Substitutions in an antibody Fv directed at an HPt domain

The target was an HPt domain-containing protein from Planctomycetota, or possibly one domain of it. The site was a mostly helical surface with an acidic stretch at one side, basic residues nearby, and a patch of aromatics and glycines.

Target: MEFNINPNHQQQPTNRLVSTYSGDPEIHDLVVEFVREMPHRVRLANEAFMRGDRLRLQFWAHQMHGGAGGYGFLEISKKAAILEKTISTNQPLENIFQALLVVTNLCERASAN

Starting Fv: VH: EVQLVESGGGLVQPKGSLKLSCAASGFTFSIYTMNWVRQAPGKGLEWVARIENKPFDYVTYYADSVKDRFTISRDDSQSMLYLQMNNLKTEDTAMYYCVRQGKQYWGQGTSVTVSS VL: DIQMTQSPASLSASVGETVTITCRASGNIDNWLAWFQQKQGKSPQLLVYNANNLKDGVPSRFSGSGSGTQYSLKINSLQPEDFGSYYCQHKEMERTTFGGGTKLEIK

Predicted complex (target, then binder):
Amino acid sequence: MEFNINPNHQQQPTNRLVSTYSGDPEIHDLVVEFVREMPHRVRLANEAFMRGDRLRLQFWAHQMHGGAGGYGFLEISKKAAILEKTISTNQPLENIFQALLVVTNLCERASAN
Amino acid sequence: EVQLVESGGGLVQPKGSLKLSCAASGFTFSIYTMNWVRQAPGKGLEWVARIENKPFDYVTYYADSVKDRFTISRDDSQSMLYLQMNNLKTEDTAMYYCVRQGKQYWGQGTSVTVSS
Amino acid sequence: DIQMTQSPASLSASVGETVTITCRASGNIDNWLAWFQQKQGKSPQLLVYNANNLKDGVPSRFSGSGSGTQYSLKINSLQPEDFGSYYCQHKEMERTTFGGGTKLEIK
Repeated sequence: MEFNINPNHQQQPTNRLVSTYSGDPEIHDLVVEFVREMPHRVRLANEAFMRGDRLRLQFWAHQMHGGAGGYGFLEISKKAAILEKTISTNQPLENIFQALLVVTNLCERASAN
Repeated sequence: EVQLVESGGGLVQPKGSLKLSCAASGFTFSIYTMNWVRQAPGKGLEWVARIENKPFDYVTYYADSVKDRFTISRDDSQSMLYLQMNNLKTEDTAMYYCVRQGKQYWGQGTSVTVSS
Repeated sequence: DIQMTQSPASLSASVGETVTITCRASGNIDNWLAWFQQKQGKSPQLLVYNANNLKDGVPSRFSGSGSGTQYSLKINSLQPEDFGSYYCQHKEMERTTFGGGTKLEIK
């Protein structure tokens, strides 16, 4: 089954998603690095989905659940947990794809400031 | 002041084992991704291994040259980073640096010599 | 995997000269590149991150530039303390890659 996994990356989001730690001088540089990793992380997730690599996509979602939460992106963390559960409960590919799109859209909006 | 102090280096025979330690202080160790980087005598820098923080489930990554022989680990309660090195080869001879990710801080290094 | 090719391998220059060190990536690294200075007998120190941001406390005679696959470190008006080795570094999520290094020696 083939899906379009290009979730509007060229579209500028109207609402930036700012880390809850944007004002913390110790953590800020780590948040900046995490945000700069985001395009690469999105590409890896989309590639895993297109290959049907269920275990890698689940691992990706698990990492985003923990890591995004740890850097103050609670919405990303929550949606990644939903994606992780959607995969682990073996829901249809359409449901997995929609959950993935929600996460990757949020990832594209992430900002350190 | 951020400090990273490596220890545990020494002379070891090929196929031997050695465990390096890095004591961290002056920052919140548990939130930082940590790395080992090495430098053979007279040579350039070579990244060896990385370990993520707890939110990333302590996932580890290794350079191909050390994969399956070296194990990076950490103890956040003691602010310690470790490198277990097994099946050592002469090409593992190097100064080993503990490196904090982010605004990178480097230790002074600990020397490992693998020689018959 | 991204390869980093750094040039030149060695460079001789006089105090007061301007030098440029280059690093080429085998693919687009989107400014995710750092520069380090290593003085003899010391550990490396960060100079530049994200291709063109100076670390606090680094003299303004250092500057980083470039994009895509081509990056440079420029040192204006060399000082005696600038001699040593320089490395570029690219970080990915799963690995870190260093350039081969440039030894900057006094002429």

Numbering is sequential along each chain; binder residues are marked heavy or light, and unmarked residues are the target's. All structures and outcomes came from prediction rather than measurement and may not reflect real binding. Each mutant was built on and compared with the reference, the best design up to that point.

1. For heavy F27->H + light K91->Q, the interface was predicted to bind far worse. No reliable pose emerged. Heavy F27 had only grazed E26, whereas light K91 had formed a salt bridge with E33. Losing that charge pair was a plausible cause, though the substitutions were not separated.

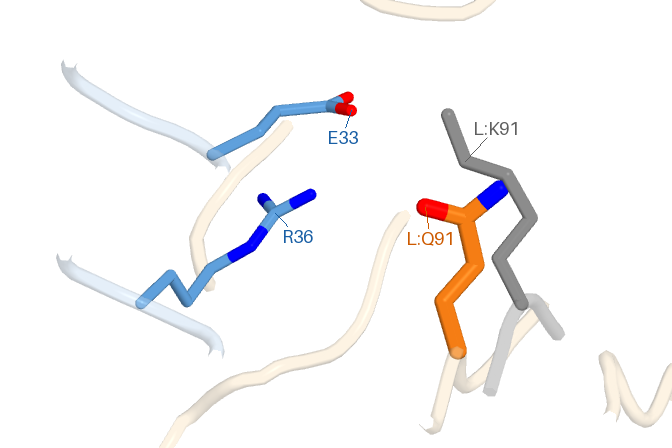
Light K91->Q near E33 and R36, with the old side chain gray, the new one orange and target residues blue. Throughout, dashed lines are the polar contacts of just the one model drawn; the discussion ignores those that don't recur across predictions.

2. Looking at light D30->E, the predicted binding verdict was neutral. The aspartate had no consistent contact, and the longer glutamate only brushed R36. Heavy I31 picked up I27, to no evident benefit.

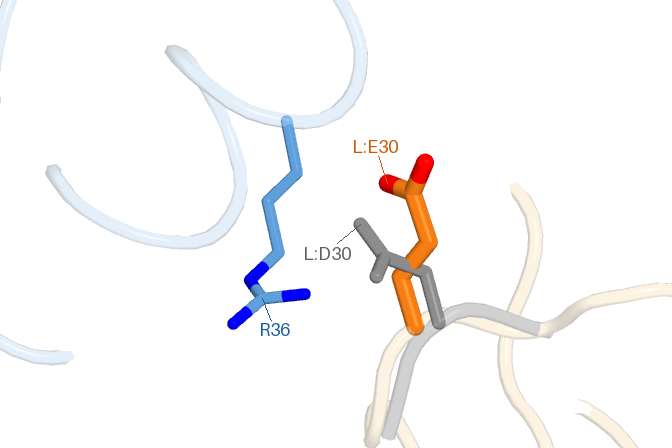
Light D30->E near R36, with the old binder superposed on the new pose.

3. Mutant heavy Y32->L + heavy Q101->N + light M93->R had greatly diminished predicted binding. Heavy Y32 had rested against L30, heavy Q101 had skimmed L30 and E33, and light M93 had lain against R41. An arginine there might have repelled R41, but without a dependable pose the cause remained uncertain.

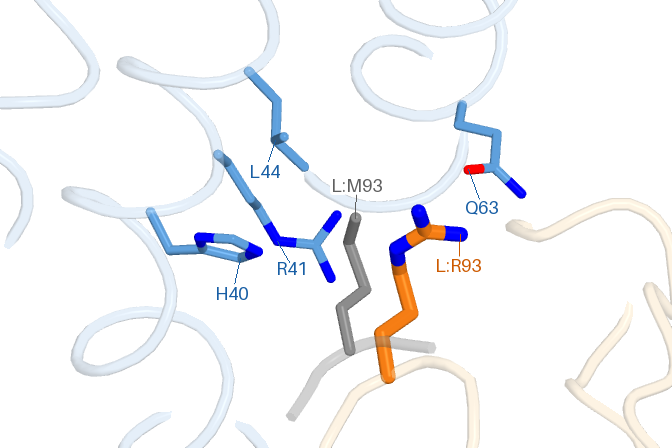
Light M93->R with H40, R41, L44 and Q63.

4. The heavy G102->T variant was predicted to bind better and became the reference. Glycine had hardly reached E33; threonine nestled against D29, L30 and E33 and hydrogen-bonded to E33. Its methyl and hydroxyl groups apparently suited a spot where a leucine lay among acids. Heavy Y32 also gained a hydrogen bond to E26.

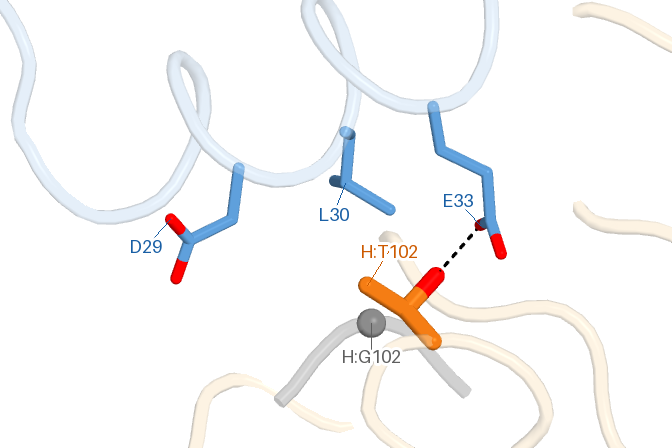
Heavy G102->T with D29, L30 and E33.

5. For light N31->D, the computed verdict on binding was neutral. The asparagine had no steady partner, while the aspartate hydrogen-bonded to R36 through backbone. No salt bridge formed, which perhaps explained why the added charge earned nothing.

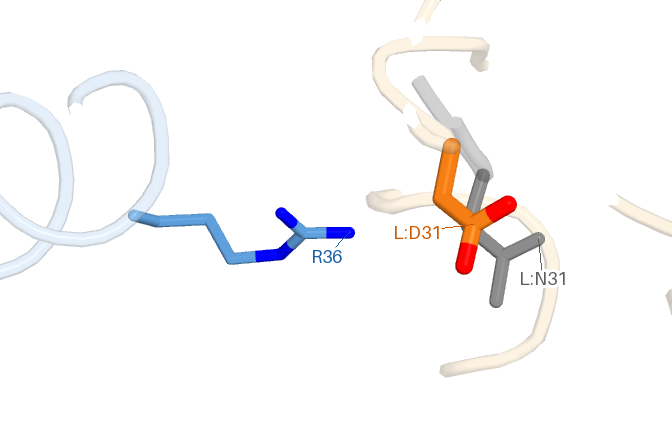
Light N31->D beside R36.

6. In mutant heavy K103->H + light N28->D + light N50->Y, predicted binding was sharply diminished. Histidine stayed against D29 but lacked the lysine's salt bridge, and heavy T102 lost its packing there. Light position 28 gave up a faint contact with R43, while the tyrosine lay against R36 as the asparagine had. A weaker hold on D29 may have contributed, but no substitution was isolated.

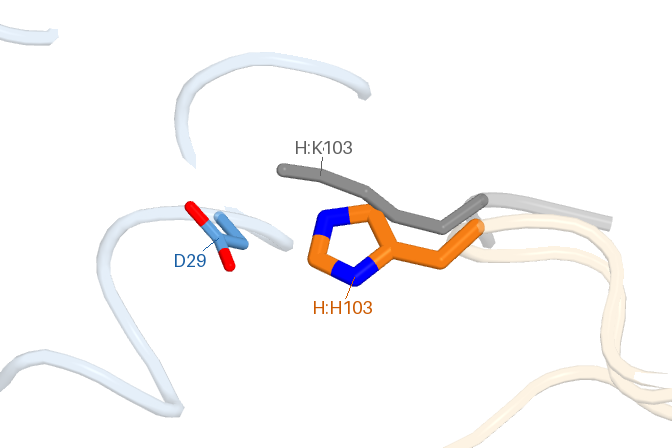
Heavy K103->H beside D29.

7. With heavy I31->K + heavy N53->P + light D30->G, the Fv was expected to bind about as before. Heavy position 31 moved from E26 and L30 to I27, and proline lost the asparagine's hydrogen bond to Y71. Light position 30 exchanged a salt bridge to R43, present in this reference, for a backbone hydrogen bond to H40. Heavy T28 and heavy Y32 lost bonds to E26, while heavy Y32 and heavy R100 engaged D29, so gains and losses seemed to cancel.

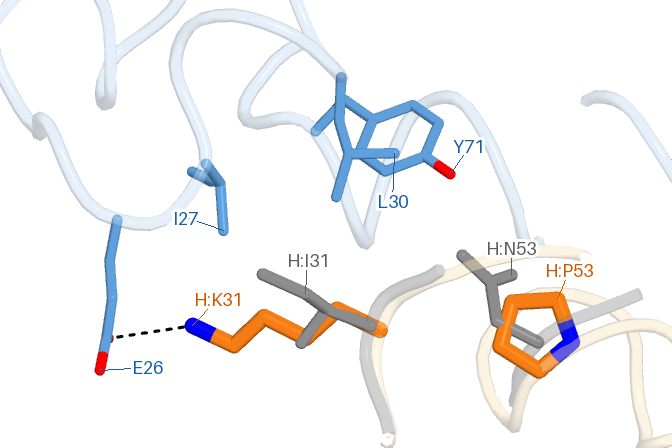
Heavy I31->K + heavy N53->P with E26, I27, L30 and Y71.

8. Looking at heavy Y32->R + light D30->T, the predicted verdict was favorable, and both were carried forward. Like the tyrosine, arginine covered L30 and hydrogen-bonded to E26, now to its backbone. It also took over the salt bridge with D29, which heavy K103 lost. The threonine surrendered the R43 salt bridge and only grazed R36, while heavy F56, light N31 and light M93 gained contacts. A long cation beside the acidic stretch was the likelier source of improvement, though it was not tested alone.

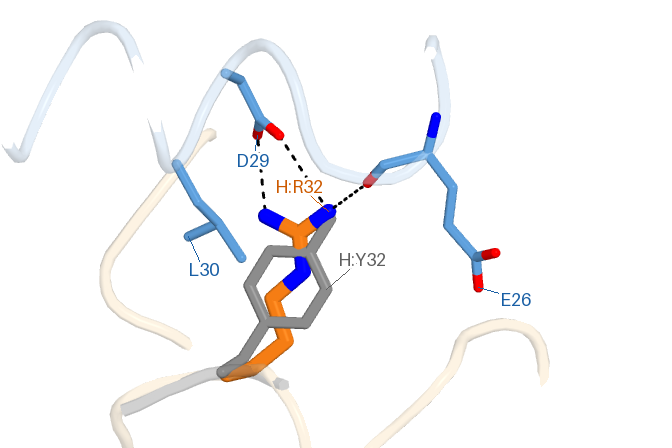
Heavy Y32->R with E26, D29 and L30.

9. Mutant heavy I31->V + heavy F56->Q showed severely diminished binding in the prediction. No trustworthy pose was found. Heavy I31 had touched E26 and L30, and heavy F56 had sat among F34, R41, Q63, G67 and Y71. Replacing that ring with a polar amide looked more damaging than trimming the isoleucine.

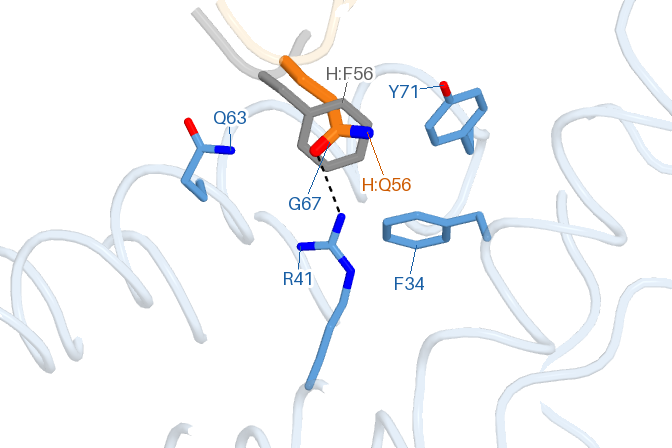
Heavy F56->Q with F34, R41, Q63, G67 and Y71.

10. For heavy P55->V + heavy K103->Q, the modelled interface bound about the same. Valine lost proline's backbone hydrogen bond with G67 but kept G70 and reached Y71. Glutamine hydrogen-bonded to D29, where lysine had merely packed, and heavy D57 gained a bond to H62. With heavy R32 paired to D29, the lysine's charge appeared dispensable.

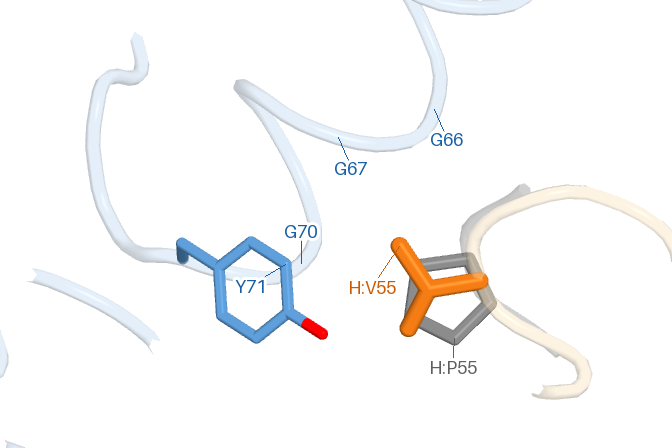
Heavy P55->V with G66, G67, G70 and Y71.

11. The predicted verdict on heavy K103->D + light W32->D was unfavorable. The heavy-chain aspartate put a like charge beside D29. Light W32 had spread across R36, E37 and H40, but its small replacement retained only R36, and light M93 lost E37 and L44. Repulsion and lost packing could both have contributed.

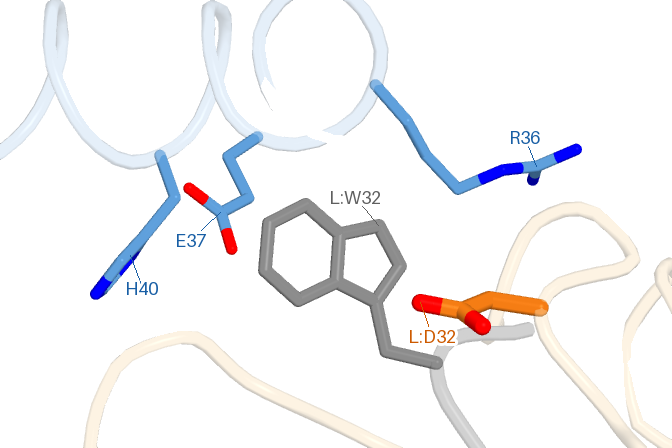
Light W32->D with R36, E37 and H40.

12. Mutant heavy P55->Q + heavy F56->M + light E94->Q had much diminished computed binding. Heavy Q55 kept the backbone bond with G67 but shifted from G70 to G66. Methionine held Q63, G67 and Y71 yet missed F34 and R41, suggesting it filled the ring's place poorly. Light Q94 lost the glutamate's salt bridge with R56 and packing against W60. New bonds to D29 from heavy R100 and heavy T102 did not compensate.

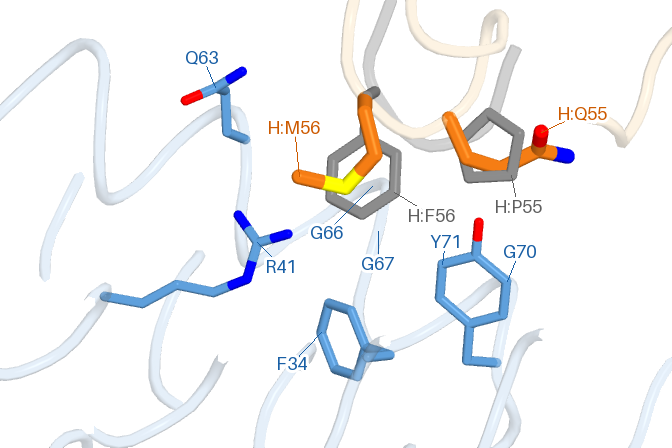
Heavy F56->M + heavy P55->Q with F34, R41, Q63, G66, G67, G70 and Y71.

13. The heavy T102->G + light K91->Q + light E94->Y variant was predicted to bind far worse. Reverting to glycine removed the threonine's packing, leaving a backbone hydrogen bond to E33. Light Q91 lost the salt bridges to E33 and E37, and light Y94 made no stable contact in place of those with R56 and W60. The reversion undid a demonstrated gain in the model, and the broken charge pairs probably added to the loss.

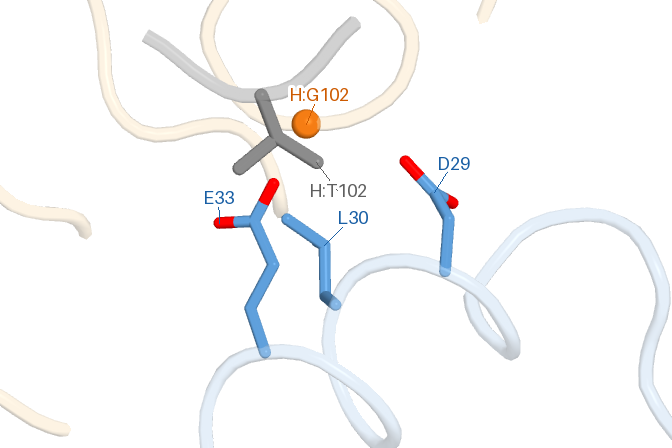
Heavy T102->G with D29, L30 and E33.

14. Looking at heavy P55->L + heavy Q101->L + light W32->L, the computed verdict was strongly unfavorable. Heavy L55 lost the G67 backbone bond and lay against G70 and Y71, much as the tolerated valine had. Heavy L101 lost a marginal contact with E33, and light L32 kept E37 and H40 but not R36. Heavy R32, heavy N53 and heavy F56 also shed contacts, suggesting a wider disturbance that could not be assigned to one leucine.

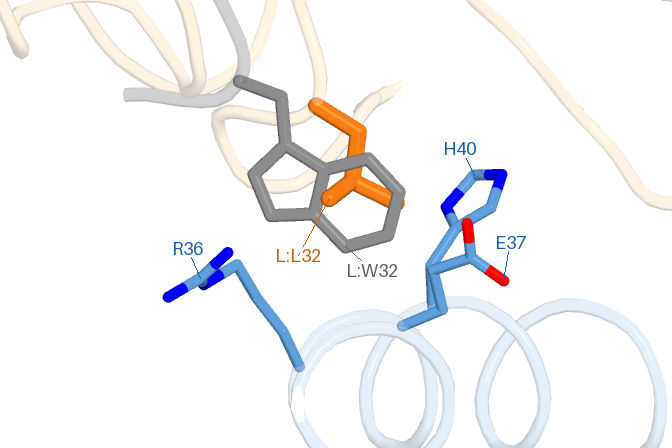
Light W32->L with R36, E37 and H40.

15. In mutant heavy F56->H, predicted binding was greatly diminished. Histidine kept F34, Y71 and the backbone bond to Q63, and even added a hydrogen bond to Y71, but no longer packed against R41, Q63 or G67. Heavy Y61 lost F59, and light M93 and light E94 lost W60. This lone substitution suggested that the patch needed a broad nonpolar ring, which neither histidine nor the earlier glutamine and methionine supplied.

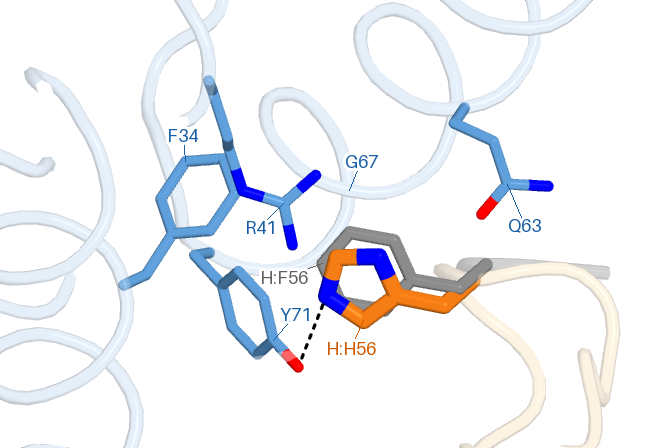
Heavy F56->H with F34, R41, Q63, G67 and Y71.

16. For heavy T33->I + light T30->D + light N31->D, the interface was predicted to bind better, and all were kept. Isoleucine just reached Y71, where threonine had no regular contact. The restored light D30 gained a backbone hydrogen bond to R36, and light D31 retained the asparagine's. Heavy T102 switched its hydrogen bond from E33 to D29, and heavy K103 bonded to the P25 backbone. Acids near R36 may have helped, but light N31->D alone had been neutral, and the contacts did not clearly explain the gain.

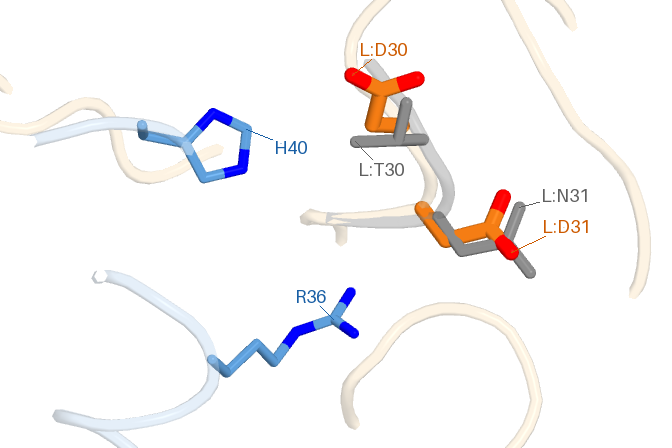
Light T30->D + light N31->D with R36 and H40.

This last mutant was the best overall, with a confidently modelled interface and predicted binding far better than the start. Its net changes were heavy Y32->R + heavy T33->I + heavy G102->T + light N31->D.

Final Fv: VH: EVQLVESGGGLVQPKGSLKLSCAASGFTFSIRIMNWVRQAPGKGLEWVARIENKPFDYVTYYADSVKDRFTISRDDSQSMLYLQMNNLKTEDTAMYYCVRQTKQYWGQGTSVTVSS VL: DIQMTQSPASLSASVGETVTITCRASGNIDDWLAWFQQKQGKSPQLLVYNANNLKDGVPSRFSGSGSGTQYSLKINSLQPEDFGSYYCQHKEMERTTFGGGTKLEIK

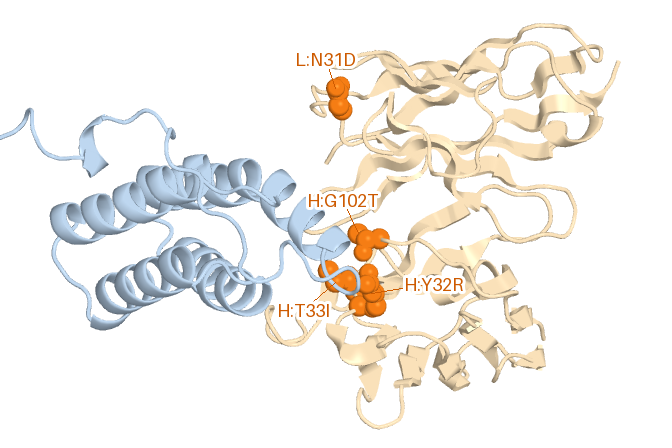
The final complex, with the target pale blue, the binder pale orange and side chains differing from the start as orange spheres.

The predictions favored phenylalanine at heavy 56, between F34, G67 and Y71, and threonine at heavy 102, against D29, L30 and E33; these had the clearest support, from single substitutions. Evidence from combined substitutions favored arginine at heavy 32 for D29, lysine at light 91 for E33 and E37, and glutamate at light 94 for R56. It also favored tryptophan at light 32 across R36, E37 and H40, and methionine at light 93 against R41, L44 and W60. Light 30 and 31 were more forgiving. The changes to avoid, by these predictions, were polar or flexible replacements for heavy F56, an acid facing D29, a smaller side chain for light W32, and neutralizing the light-chain charge pairs.